Fitting a nanobody to the strands and loops of a DUF4178 protein

The site on this target, a DUF4178 domain-containing protein from Caulobacteraceae, posed a problem of mixed chemistry. Its strands and loops offered valine, leucine and aromatic side chains, interspersed with charged residues and glycines. A binder had to cover nonpolar surface while leaving charges and backbone groups either in water or paired with a partner.

Target sequence: MSLLFKQLNDGWNADPNAPGEQVSLIDGNLILSFRLNWQAYDAQRRERGRLLFPGVRRFRLGPENDHAWFDGNGRYSGVAPHWGEFYEISGEVEANLPTDGWVVVGEGGQDGRHFLFFLRDTTFECFADDWSFERDRG

Starting nanobody (VHH): EVQLVESGGGLVQPGGSLRLSCAASDYTVSDYQHGWYRQAPGKGREFVAAILHQNITVYADSVKGRFTISRDNSKNTVYLQMNSLRAEDTAVYYCAAGDYSGDGKTYWGQGTQVTVSS

All structures and binding effects described here were predicted by computer rather than measured. Numbering runs sequentially along each chain, not by an antibody scheme, and residues belong to the binder unless marked as the target's.

In the starting model, Q33 in CDR1 rested on target G101 and hydrogen-bonded to its backbone. Framework residue F47 covered target L25, V103 and V105. In CDR2, L52 met target L61, Q54 met target T122, and V58 lay against target V23, L25 and F59. Each trial was built on and compared with the best design up to that point, called the working design.

Trial 1. With T57V+Y59V+Y100D, predicted affinity fell. In CDR2, T57 had only grazed target V23, as Y59 had target L25, while Y100 in CDR3 had no consistent partner. The variant could not be placed reliably on the target, and those sparse contacts did not reveal which change was responsible.

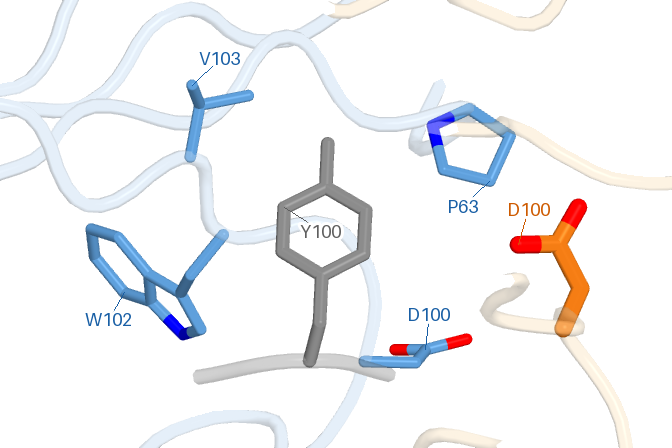
Y100D overlaid on the earlier design's pose, with the old side chain gray, the new one orange, and target P63, D100, W102 and V103 blue. In every panel, a dashed line is a polar contact in that particular model; the text counts only contacts that most of the models share.

Trial 2. V58D+D99L+G104I brought a large predicted loss. V58 had occupied the nonpolar patch of target V23, L25 and F59, whereas D99 and G104 in CDR3 had merely brushed the target loop from T99 to G101. No dependable binding arrangement emerged. Burying aspartate among hydrophobic residues was a plausible cost, since a charge gives up its water reluctantly, but that change was not tested alone.

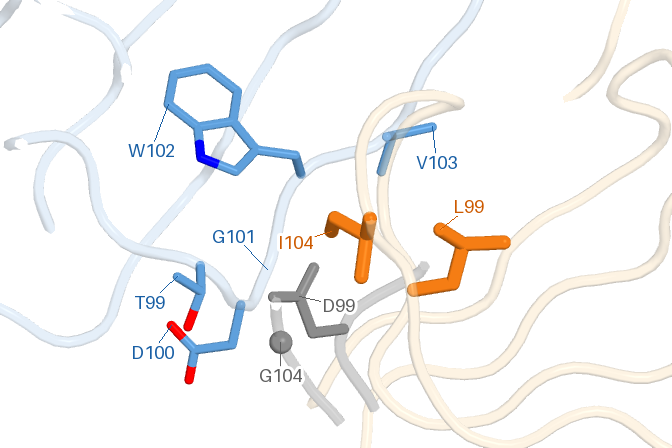
G104I and D99L overlaid on the earlier pose, beside target residues T99 through V103.

Trial 3. L52D+Y100F+G104T ranked far worse. Of the three original residues, only L52 had made a substantial contact, against target L61, and the variant's placement was uncertain. Here too a carboxylate replaced a side chain that faced hydrocarbon, which may have hurt, although the two CDR3 changes could have contributed.

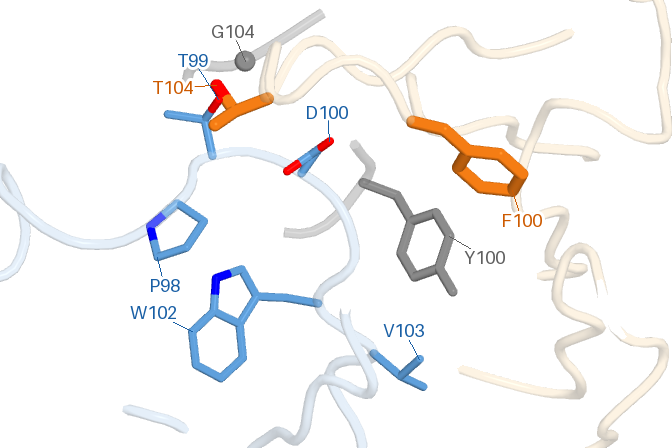
Y100F and G104T superimposed on the earlier pose, with target P98, T99, D100, W102 and V103.

Trial 4. D99E left predicted affinity about the same. D99 had lightly touched target D100 and G101, and E99 formed a backbone-to-backbone hydrogen bond with target G101. The longer side chain kept the same charge, and the new bond brought no clear advantage, so the starting sequence remained the working design.

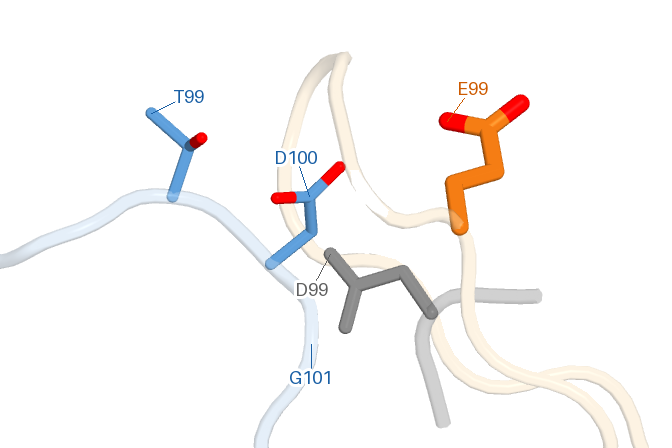
D99E beside target T99, D100 and G101.

Trial 5. Predicted affinity decreased sharply with Q33Y+V58Y+Y100W. Q33 had bonded to target G101 and V58 had fitted against the target's strands, while Y100 had lacked a regular contact. All three side chains grew, and no convincing complex resulted. Crowding was a reasonable explanation, though it could not be assigned to any one ring.

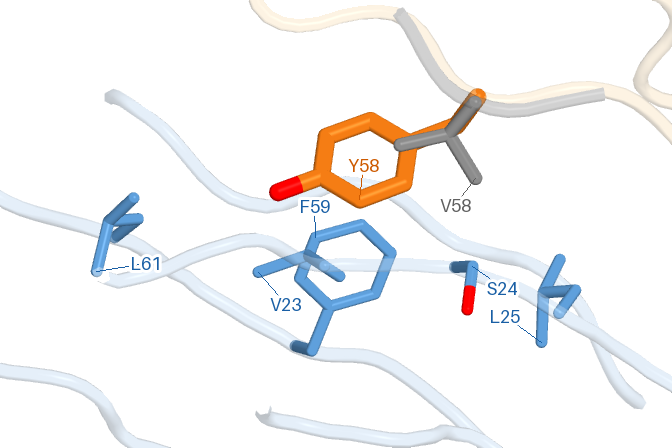
V58Y laid onto the earlier pose, among target V23, S24, L25, F59 and L61.

Trial 6. Q33M produced a predicted gain. Methionine gave up glutamine's hydrogen bond to the backbone of target G101, but still lay against that residue and also reached target V103. Elsewhere, H53 gained contact with target P63, I56 met target E21, and G104 formed a backbone hydrogen bond with target T99. A flexible, nonpolar side chain apparently suited this spot beside a valine better than an amide did. Q33M entered the working design.

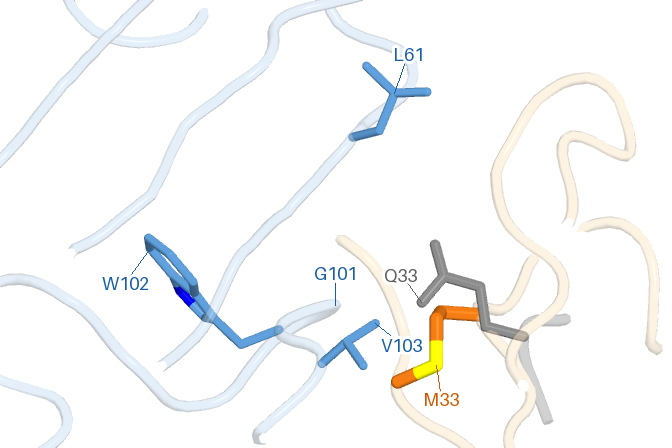
Q33M with target L61, G101, W102 and V103.

Trial 7. T57S ranked about level with the working design and was not kept. Serine, like threonine, only skimmed target V23, suggesting that threonine's extra methyl group contributed little.

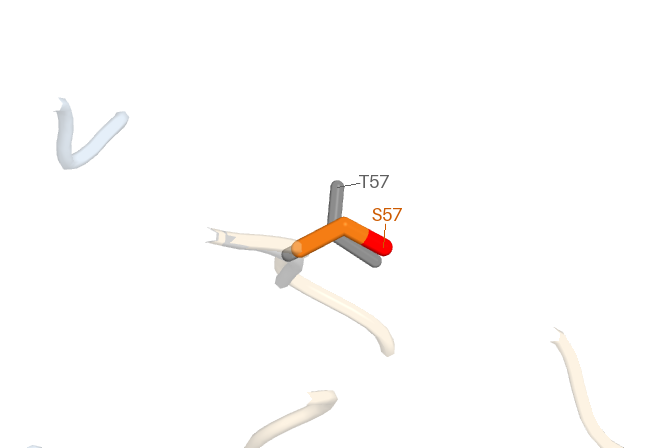
T57S, with no target residue near enough to be drawn.

Trial 8. Y59W caused a steep fall in predicted affinity. Tyrosine had made only marginal contact with target L25, and the tryptophan variant had no well-defined position on the target. The bulkier ring may have disturbed the neighboring contact at V58, but the contacts alone did not explain the loss.

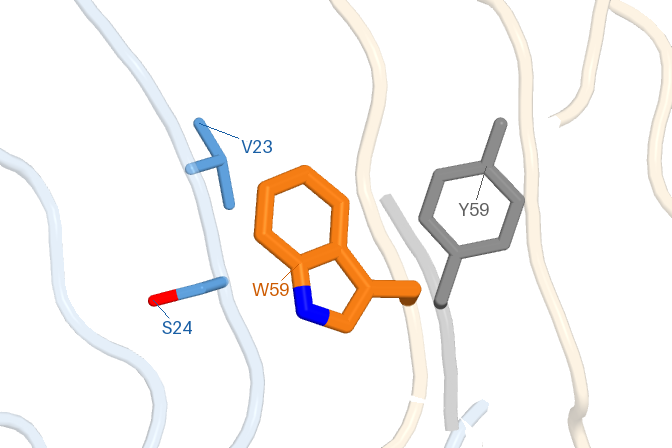
Y59W near target V23 and S24.

Trial 9. S101A ranked worse. This CDR3 serine had scarcely reached target D100, yet removing its hydroxyl left the modelled complex uncertain. Serine can support a loop through local hydrogen bonds, so its value may have lain in shaping CDR3.

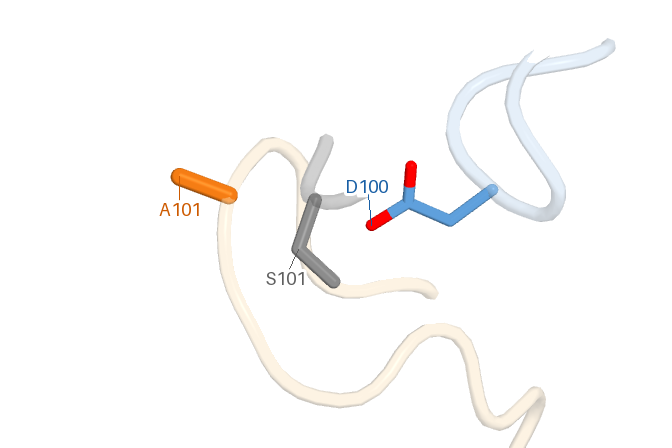
S101A beside target D100.

Trial 10. With S101P, the predicted loss was large. The same glancing contact with target D100 gave way to an unreliable placement. Proline removes both the hydroxyl and the backbone amide hydrogen and restricts the chain, which could explain why it fared worse than alanine.

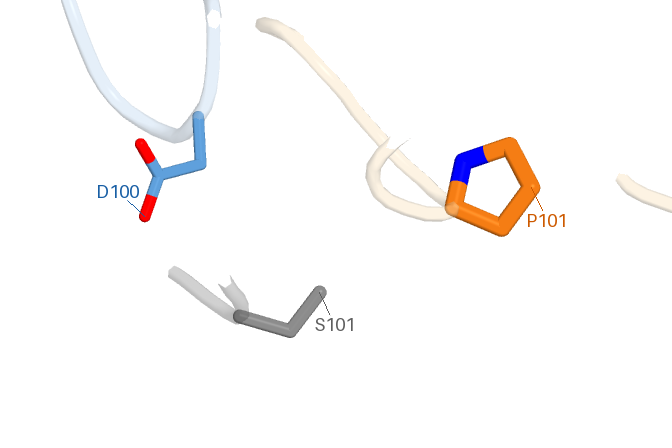
S101P overlaid on the earlier pose, near target D100.

Trial 11. Predicted affinity fell greatly after L52A. Leucine had rested against target L61, and with alanine the binder found no dependable fit. Because this change stood alone and added no charge, it suggested that the position needed nonpolar bulk to reach the target strand.

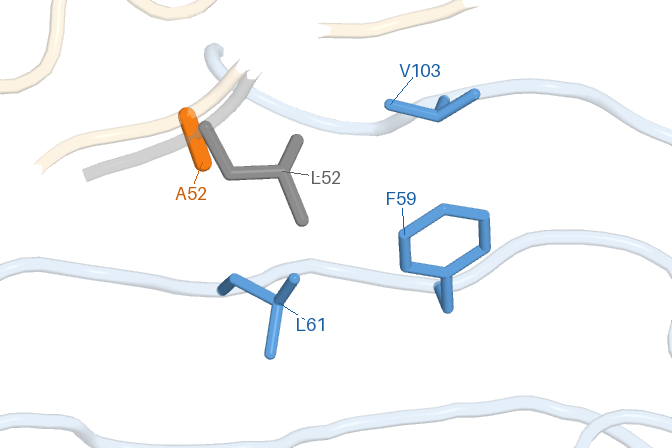
L52A with target F59, L61 and V103.

Trial 12. G104L ranked far worse. Glycine had made a backbone hydrogen bond with target T99, whereas the leucine variant could not be positioned with confidence. Isoleucine and threonine here had also appeared in losing combinations. The loop probably needed glycine's small size or its unusual backbone freedom.

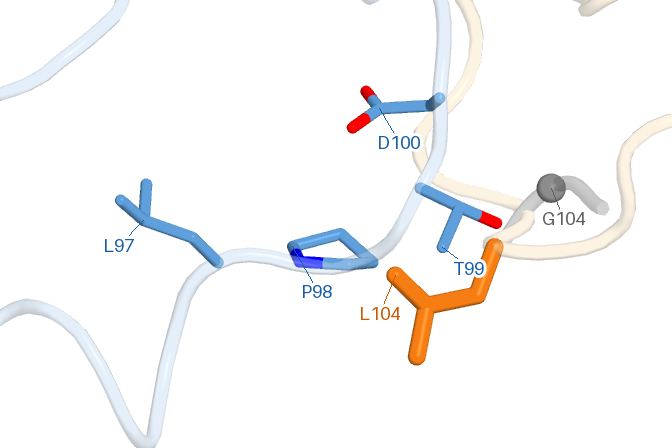
G104L superimposed on the earlier pose, with target L97, P98, T99 and D100.

Trial 13. With G98F, predicted affinity rose sharply. This CDR3 glycine had hardly touched target G101, but phenylalanine spread across target G101, W102 and V103. M33 and Y100 lost their packing against target G101, while M33 gained target R60 and L52 added target V23 and F59. The ring seemed to fill unused space over the loop, burying nonpolar surface and letting CDR2 settle against the strands. G98F joined Q33M in the working design.

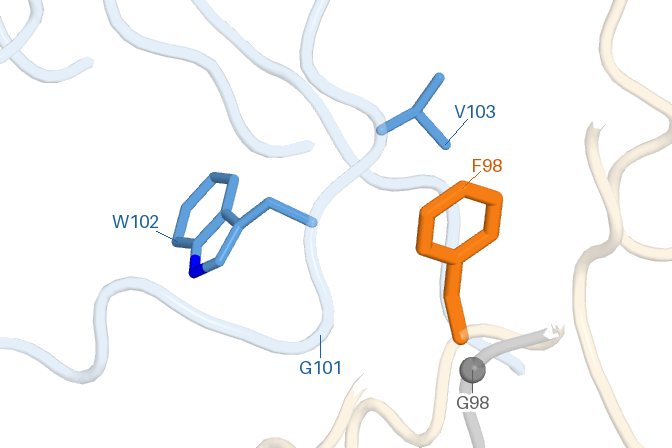
G98F with target G101, W102 and V103.

Trial 14. M33V+L52V+F98G decreased predicted affinity. V33 touched target G101 in place of target R60 and V103, V52 kept target F59 and L61 but lost target V23, and G98 held none of the ring's contacts. D99 gained a backbone hydrogen bond with target G101 and Y100 leaned on that residue, while T106 lost hydrogen bonds to target D100 and G101. The new contacts apparently did not make up for shrinking three hydrophobic side chains.

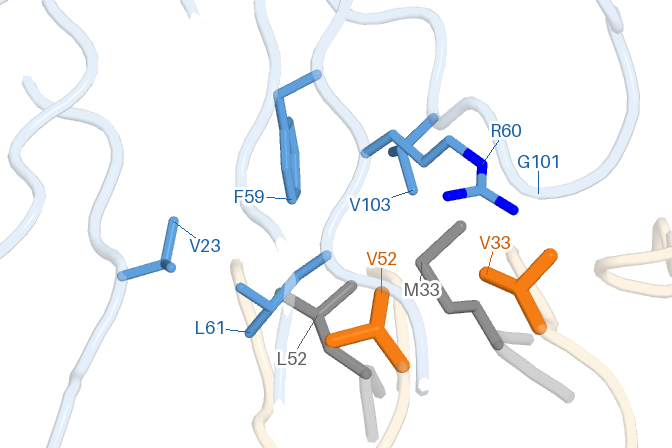
L52V and M33V among target V23, F59, R60, L61, G101 and V103.

Trial 15. A large predicted loss followed F98P+D99E+Y100T. In the working design, F98 covered target G101 through V103, and Y100 lay along target R60, G62 and P63, with a backbone hydrogen bond to that arginine. The variant yielded no trustworthy complex. D99 was peripheral and D99E had earlier been neutral, so losing the aromatic rings or introducing proline was the likelier cause.

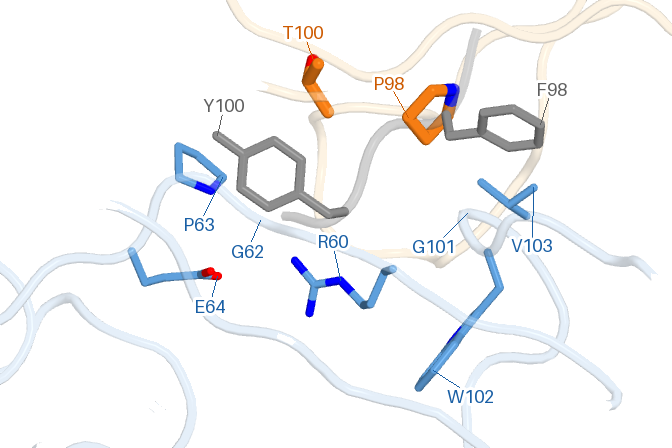
Y100T and F98P laid onto the earlier pose, with target residues including R60, G62, P63, G101, W102 and V103.

Trial 16. T57I ranked far worse. Both side chains only brushed target V23, but with isoleucine, M33 lost target R60 and V103, and L52 lost target V23. The damage therefore seemed indirect. Serine had been tolerated and valine had been part of a loss, consistent with a hydroxyl here helping to hold CDR2 in shape.

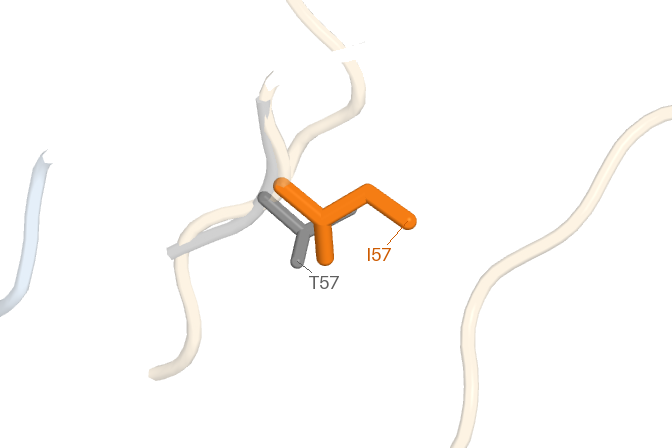
T57I, with no target residue within drawing range.

Trial 17. Predicted affinity decreased steeply with G102P. This CDR3 glycine had no lasting contact with the target, and the variant's binding position was unresolved, so contacts offered no explanation. Proline may have prevented a turn that the loop required.

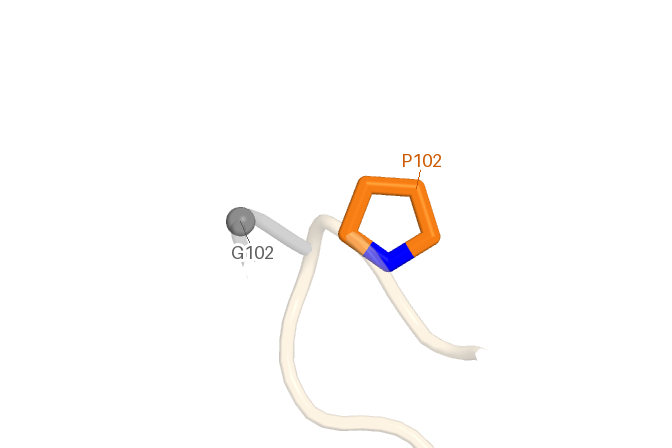
G102P overlaid on the earlier pose, with no target residue close enough to show.

Trial 18. Y32F+Q54L+D99E increased predicted affinity. F32 in CDR1, like the tyrosine before it, had no consistent target contact. L54 lay against target T122 as glutamine had, and E99, like aspartate, only grazed target G101. Leucine might have suited the threonine's methyl group, but the unchanged contacts did not explain the gain, and no single change could take the credit. All three were kept.

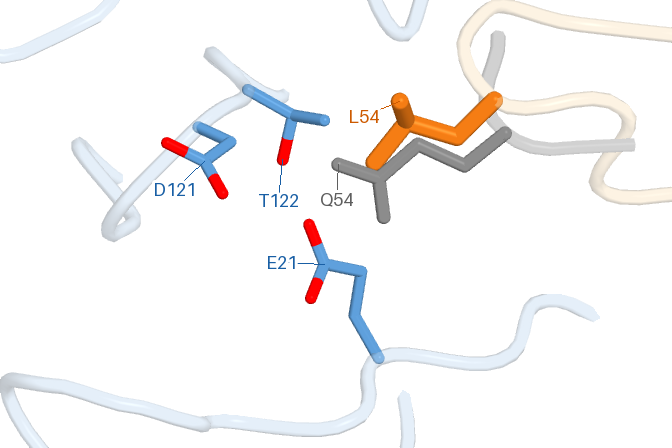
Q54L near target E21, D121 and T122.

The best design overall carried Y32F+Q33M+Q54L+G98F+D99E. It ranked far better than the starting nanobody, and its interface was predicted with confidence.

Final sequence: EVQLVESGGGLVQPGGSLRLSCAASDYTVSDFMHGWYRQAPGKGREFVAAILHLNITVYADSVKGRFTISRDNSKNTVYLQMNSLRAEDTAVYYCAAFEYSGDGKTYWGQGTQVTVSS

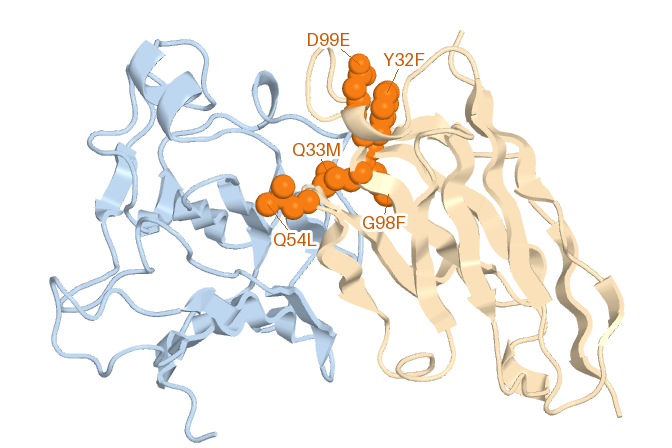
The whole final complex, with the target pale blue, the binder pale orange, and side chains that differ from the start shown as orange spheres.

Against this target, the predictions favored hydrophobic coverage of two neighboring surfaces. On the target loop from G101 to V103, they favored an aromatic ring at binder position 98 and a flexible, nonpolar methionine at 33, each supported by a single change. On the target strands around V23, F59 and L61, they favored retaining leucine at 52, accompanied by I56 and a compact V58. Leucine at 54, phenylalanine at 32 and glutamate at 99 were favored only as a group.

Other residues completed the modelled interface without being tested individually. F47 covered target L25, V103 and V105, A50 met target V103, and H53 and Y100 lay over target G62 and P63. Hydrogen bonds went to the target's backbone: from Y37 to target V104, H53 to target L61, and G104 and T106 to target G101. D61 bonded to the backbone of target D27, despite their like charges.

The predictions also favored preserving residues with little side-chain contact: a small hydroxyl-bearing residue at 57, tyrosine at 59, serine at 101, and glycines at 102 and 104. They disfavored shortening L52, enlarging positions 57, 59 or 104, and placing proline at the CDR3 positions tried. On the weaker evidence of combined changes, they also disfavored aspartate at 52 or 58 and tyrosine at 33 or 58, where aliphatic side chains of suitable size appeared to match the target best.